A nanobody against the TIR-like domain of the Thoeris protein ThsB

The target, a bacterial ThsB TIR-like domain, had this sequence: MGLLDFIFGAEKERRKRIFISFAIEDIEYRDYLVRQARKNNSPFDFIDMSAKKAWKQSEWKQKCRTKIKGCDGVIALISKRTYLASGARWEIKCALEEKIPTIGMQIKWNDKGAKPKELKNRKVIRWTWDNISNFIDKI

The starting binder, a 115-residue nanobody, had this one: EVQLVESGGGLVQTGDSLRLSCAASGSPFALRKAAWFRQAPGKQRELVARVKGKDDIKYADFAKVRFTISRDTAKQTVYLQMSSLRPEDTAVYYCAVGFNDRLYWGQGTQVTVSS

Folding the sequences together gives this model.
């Protein structure tokens, strides 16, 4: 038992699993988020749907729901493209139905996307690591 | 690399209050495991208080009533609010954080409590 374990306890903190919902056109922003999280040694993992495989709509929805159910929270990336991103909006709806903690996050501070109706009763935060950390700590 | 800088120490009178600050840099997640220690001359460094997770807080017995640890993640700062200070509280106070399975220390801030 080392000094760190003596101070804080030996029990390892389980990494939170966070589903990212995003319009496929915003994949570069999802990639930046993931790379920054790794650079910061963040205590969580990001999960999403693979964009590379074509699925029947019912099969896609079932697989998506399974992934969301396995997550501790959902962050929905919001941009001008979110309005027309039916897949991303369905992911948000699914997360709310499954009662998974869900928050929106704007990817551009001066280029607001419309808040989708699925998030009408939820916060939409600005993209900062402080805001992300606060969400992770509450779930 | 995580770095910690303490401030807020000084010379005070018995009964006074003092708030210590510890500013963290290097990661927005540096303060998830944070603690205050103190070391009087000729004595071993001892835990004062630590916080982890959302608000899992523990205090040493001497600190339970008089001291409060808190965090402000927006400022990347952990605090130690000390009240009803006594001469026995005279020590160098150190901030420590656990991050990436390592323990990081600040350089310390001196607190001197006169009679």

Numbering runs sequentially along each chain rather than by an antibody scheme. All structures and binding outcomes here were computed, not measured.

The site joined a hydrophobic helical stretch of the target (L3, I7, F8), the segment from N40 to F44, and a helix bearing W129, D130, N134 and D137. The binder's CDR1 lay against the latter two, while its R50, F37 and L103 met target I7. The starting design served as the first lead.

The first step was F29I/K52R. F29, in CDR1, rested against target N40, S42, P43, F44, W129 and S133, while K52, in CDR2, touched target F8 and hydrogen-bonded to its backbone. The variant was predicted to bind less strongly. No reliable binding arrangement emerged; isoleucine may have covered less surface than the flat ring, though arginine could share the blame.

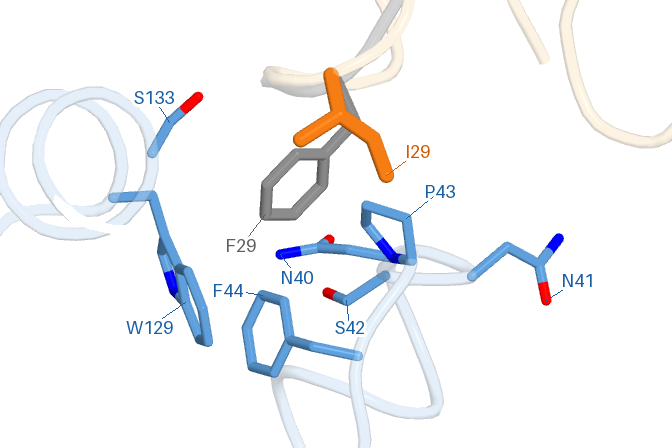
F29I overlaid on the earlier pose near target P43, F44 and W129, with the old side chain gray, the new one orange and target residues blue. Throughout, dashed lines are the polar contacts of just the one model drawn; a bond that most other predictions lack is treated as absent in the text.

P28S/F29V altered the same phenylalanine and the adjacent proline, which lay against target N40 and W129. Its predicted effect was to weaken binding. The variant could not be placed with confidence, perhaps because both replacements removed nonpolar surface near target W129.

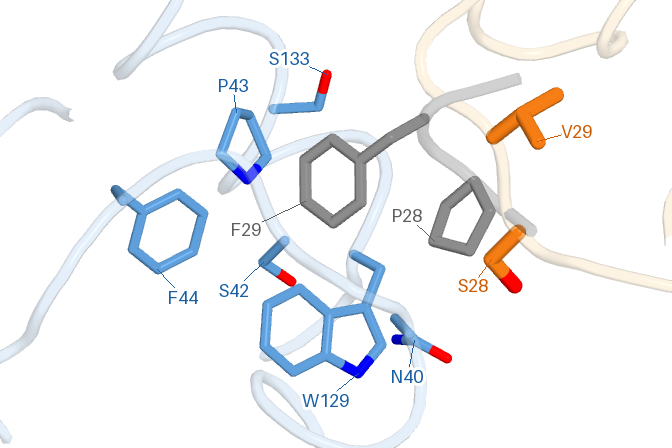
P28S/F29V overlaid on the earlier pose near target N40, P43 and W129.

P28A/F99L paired another replacement of that proline with one in CDR3, where F99 touched target N41. Relative to the current lead, it made a better predicted binder and was carried forward. A28 kept the contact with target W129 and formed a backbone hydrogen bond to N40, plausibly because alanine has the amide hydrogen that proline lacks. L99 met target P43, and binder N100 gained hydrogen bonds to target R15 and the N41 backbone. These gains apparently outweighed the loss of F29's contact with target S133 and R32's salt bridge to target E13.

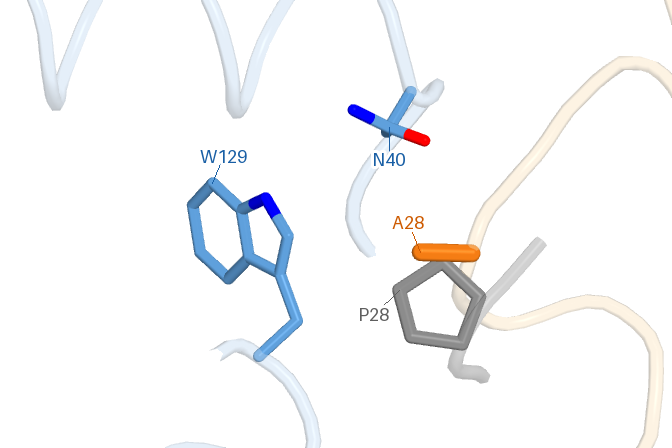
P28A beside target N40 and W129.

K54H/G98A/D101G changed residues that only grazed the target: K54 in CDR2 at D137, and in CDR3, G98 at L4 and F8 and D101 at L4. In the model it outperformed the current lead and replaced it. H54 settled against target N134, D137 and K138, hydrogen-bonding to the N134 backbone. A98 brought a methyl group onto target F8, although binder A35 lost contact there, and G101 stayed peripheral. A compact polar ring against the helix and a small nonpolar group against F8 may both have helped.

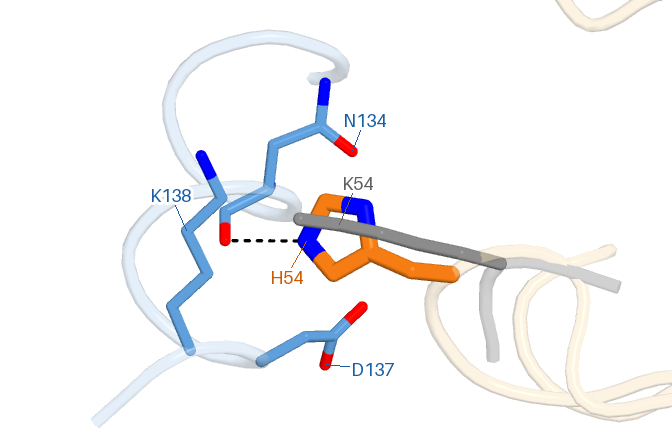
K54H beside target N134, D137 and K138.

In A34P/L99H, A34 of CDR1 had only brushed target F8, and L99 now rested on target N41. This variant was expected to bind much less strongly. H99 hydrogen-bonded to the N41 backbone, but the binder lost K33's salt bridge to target E11, N100's bond to the target S42 backbone and L103's contact with target I7. P34 remained marginal, yet may have distorted the backbone beside K33.

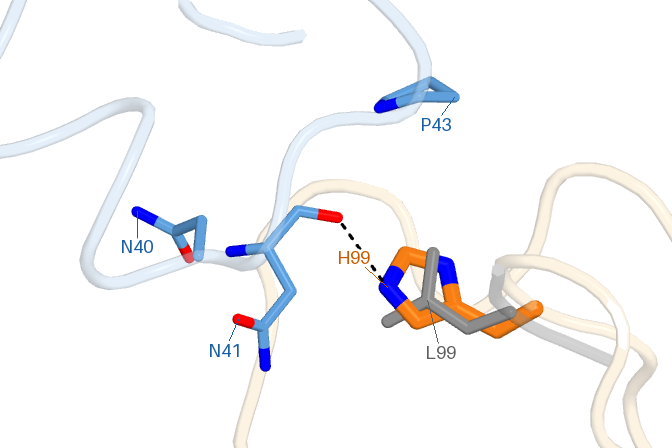
L99H beside target N40, N41 and P43.

S27Y/H54R/N100Y replaced a hydrogen-bonding residue in each CDR. S27 bonded to the backbone of target N40, H54 to that of N134, and N100 to target R15, N41 and S42. The computed effect was a sharp weakening, with no dependable pose. The larger side chains probably could not reproduce these close polar fits.

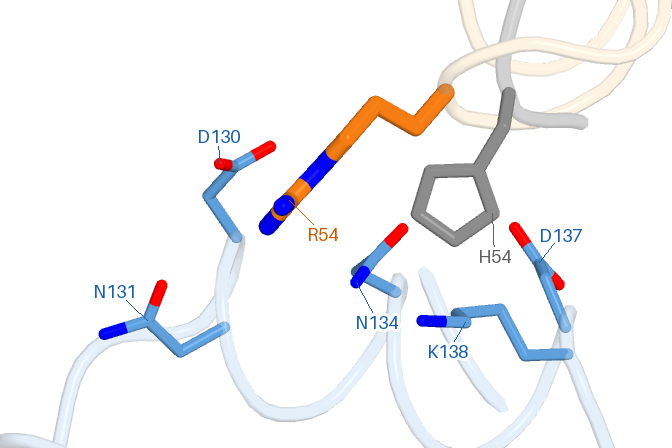
H54R beside target D130, N134, D137 and K138.

G26K/G53S added side chains where binder glycines skimmed target K39 and D137, respectively. The result was a predicted binder about equivalent to the current lead, which was retained. S53 leaned on target D137, while K26 only grazed K39 and N40. These edge positions seemed to have room without offering much reward.

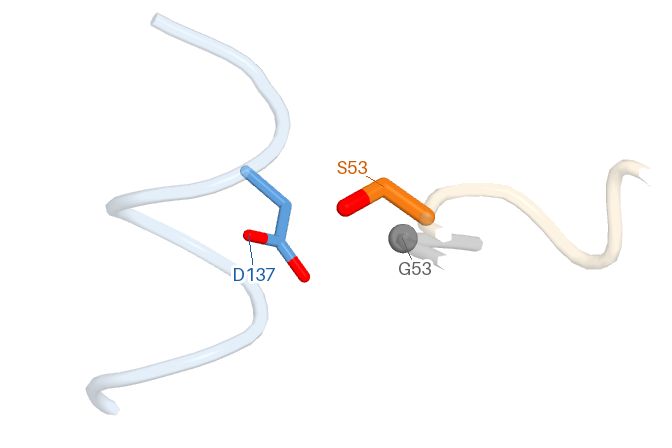
G53S beside target D137.

A28L/A34F enlarged two CDR1 alanines: A28, which touched target W129 and bonded to N40, and A34, at the margin of target F8. The variant performed far worse than the current lead in the prediction and found no convincing placement. Crowding, at the interface or within the nanobody, was a possible cause.

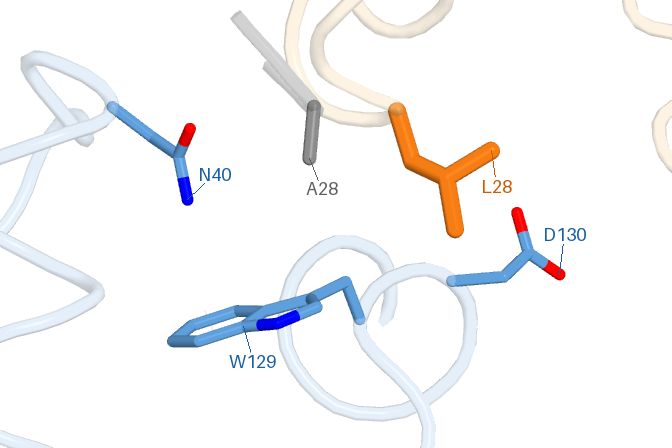
A28L beside target N40, W129 and D130.

K52F/R102E removed the lysine that bonded to the target F8 backbone, along with a CDR3 arginine that brushed target L4. The variant was predicted to bind more strongly, and it became the current lead. F52 only skimmed target F8, E13 and D137, and E102 stayed at the fringe. Elsewhere, binder R32 gained packing against target F44 and D137, and H54 bonded to target D130 while leaving K138. The new residues' own contacts did not explain the gain, which may have come from their neighbours resettling.

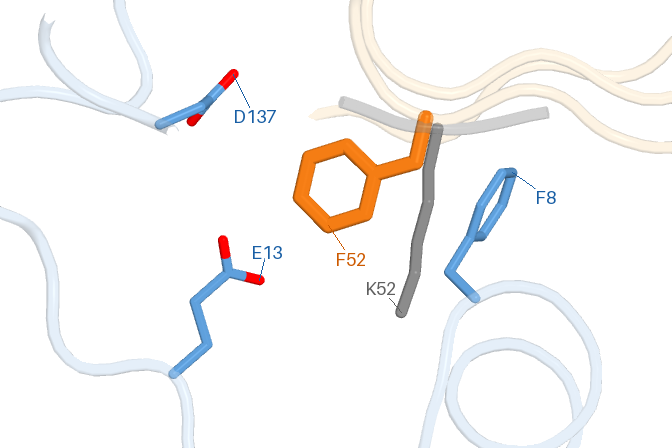
K52F beside target F8, E13 and D137.

S27A/D55Y/A98S changed the serine bonded to target N40, a CDR2 aspartate grazing target K138, and the alanine on target F8. Its predicted effect was to weaken binding greatly. Y55 lay on target N134, D137 and K138 and hydrogen-bonded to N134, while S98 still touched F8. However, A27 had no stable contact, A28 lost its bond to target N40, and F29 and R32 both left target F44. The added CDR2 contacts apparently could not compensate for a loosened CDR1.

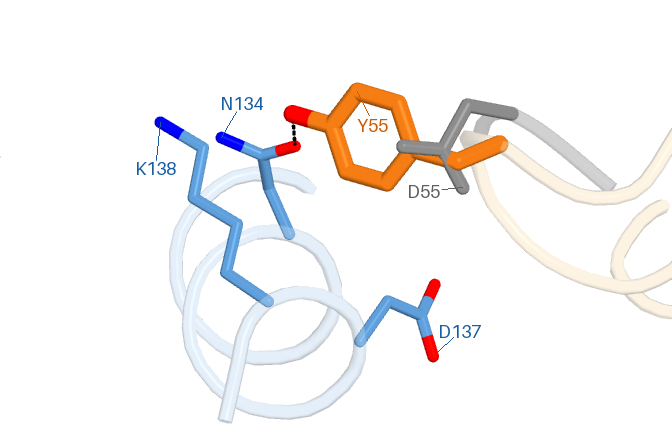
D55Y beside target N134, D137 and K138, with the old binder overlaid on the new pose.

F29D/R32K replaced the ring lying on target P43, F44 and W129, and the arginine that touched P43 and F44 while forming salt bridges to target E13 and D137. It made a far poorer predicted binder than the current lead, with no trustworthy pose. Aspartate put a charge against a largely nonpolar patch, and lysine lacked the broad guanidinium group that may have let R32 engage both acids.

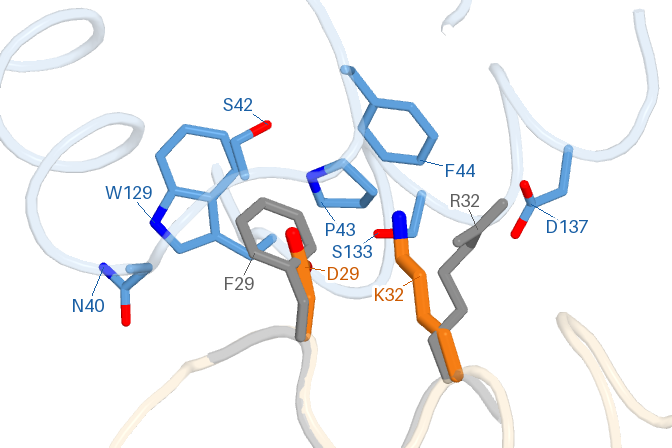
F29D/R32K overlaid on the earlier pose near target P43, F44, W129 and D137.

S27P/A34L again changed the serine at target N40 and the alanine near target F8. The modelled variant fared far worse than the current lead, and its position was uncertain. Proline could not donate serine's hydrogen bond, and leucine may have been too large for position 34.

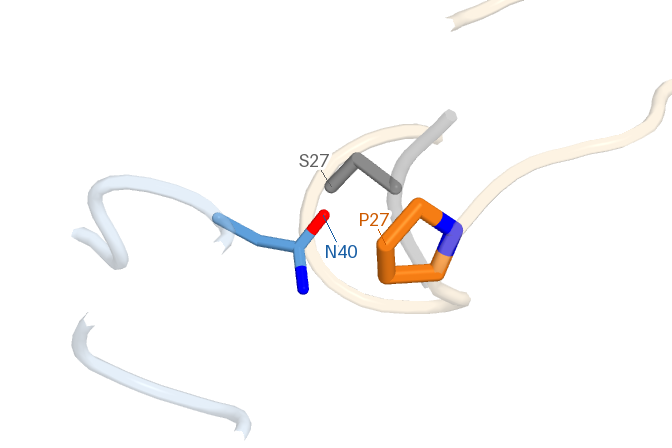
S27P beside target N40.

R32A/H54N shortened the salt-bridging arginine and exchanged the histidine that lay on target D130 and N134. The variant was computed to bind much less strongly, and no clear pose was found. Alanine could not pair with target E13 or D137, a plausible cause, although the loss of the histidine ring may also have mattered.

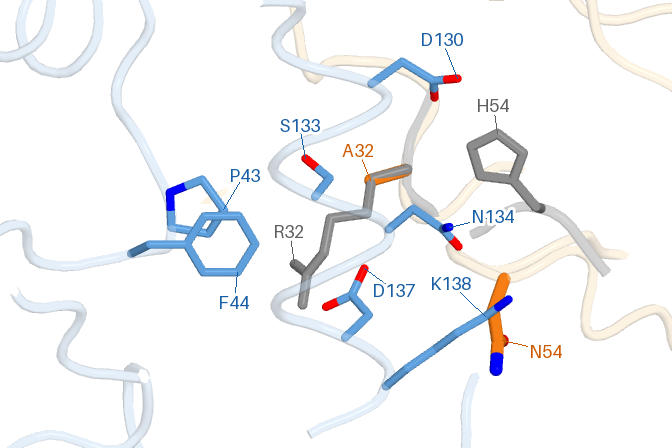
R32A/H54N overlaid on the earlier pose near target F44, D130, N134 and D137.

A28Q/F29T put polar side chains in place of the CDR1 pair touching target N40 and W129. It was predicted to weaken binding severely, leaving no credible arrangement. Threonine probably covered too little of the surface under F29, and glutamine may have crowded position 28.

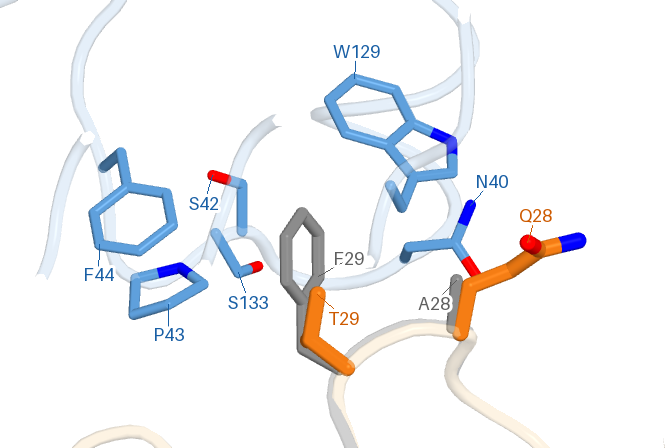
A28Q/F29T overlaid on the earlier pose near target N40, F44 and W129.

S27M/F52Y exchanged the serine bonded to target N40 and added a hydroxyl to the ring skimming target F8, E13 and D137. Relative to the current lead, it gave a much poorer predicted binder that could not be positioned reliably. Loss of serine's small polar side chain was a likely cause, but tyrosine's share was unknown.

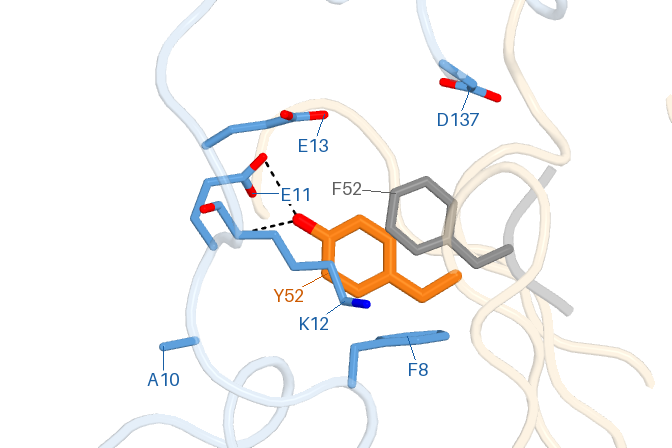
F52Y beside target F8, E13 and D137.

F29L/L103F swapped residue types between the ring near target W129 and the CDR3 leucine on target L3, L4 and I7. The variant performed far worse than the current lead in the model, without a settled pose. Both positions remained hydrophobic, suggesting that shape mattered at one or both.

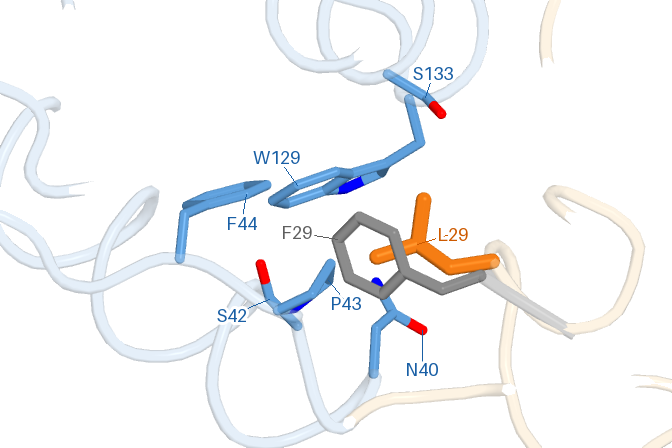
F29L beside target N40, P43, F44 and W129.

S27T/D55Y added a methyl group to the serine at target N40 and again replaced the aspartate near target K138. The variant was expected to bind much less strongly. T27 merely grazed N40, and Y55 only skimmed target N134 and K138. Binder F52 gained packing on target F8, but R32 left target F44, L99 left P43, and N100 lost its bond to the S42 backbone. Threonine's branch may have hindered serine's close approach, though both variants carrying Y55 also changed S27, so the effects could not be separated.

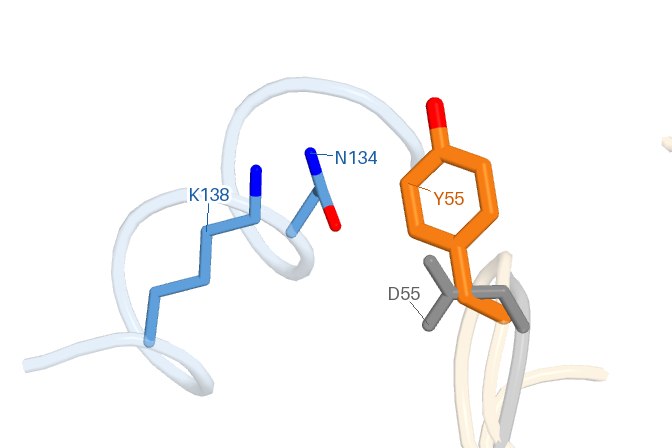
D55Y beside target N134 and K138.

The best design overall carried P28A, K52F, K54H, G98A, F99L, D101G and R102E. It was predicted to bind far better than the start, with moderate confidence in the modelled interface. Its sequence was: EVQLVESGGGLVQTGDSLRLSCAASGSAFALRKAAWFRQAPGKQRELVARVFGHDDIKYADFAKVRFTISRDTAKQTVYLQMSSLRPEDTAVYYCAVALNGELYWGQGTQVTVSS

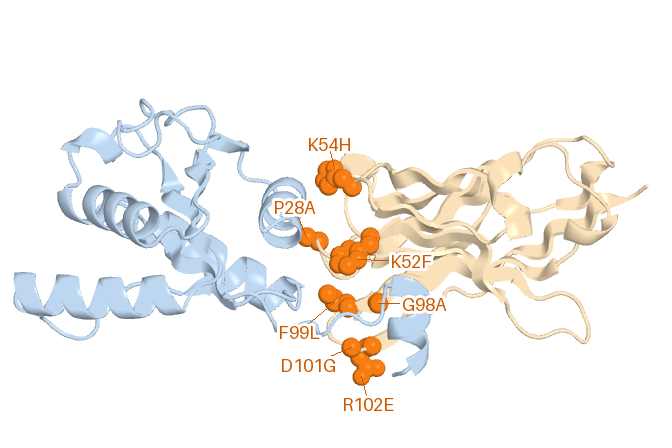
The final complex, with the target pale blue, the binder pale orange and side chains that differ from the start as orange spheres.

Because replacements always came in groups, preferences at single positions remained inferences. In CDR1, the predictions favored serine at 27 and alanine at 28 bonding to target N40, phenylalanine at 29 over target P43, F44 and W129, and arginine at 32 between target E13 and D137. They favored histidine at 54 against target D130 and N134, and leucine at 99 with asparagine at 100 along target N41 to P43. The target's L3, L4, I7 and F8 patch was met by nonpolar A98, L103 and F37, with R50 bonding to the I7 backbone.

The predictions argued against variants that replaced S27, F29 or R32, even conservatively, or put bulky residues at 28 or 34 or proline at 34. Added contacts at the edge brought no predicted benefit when the hold on target N40 to F44 loosened.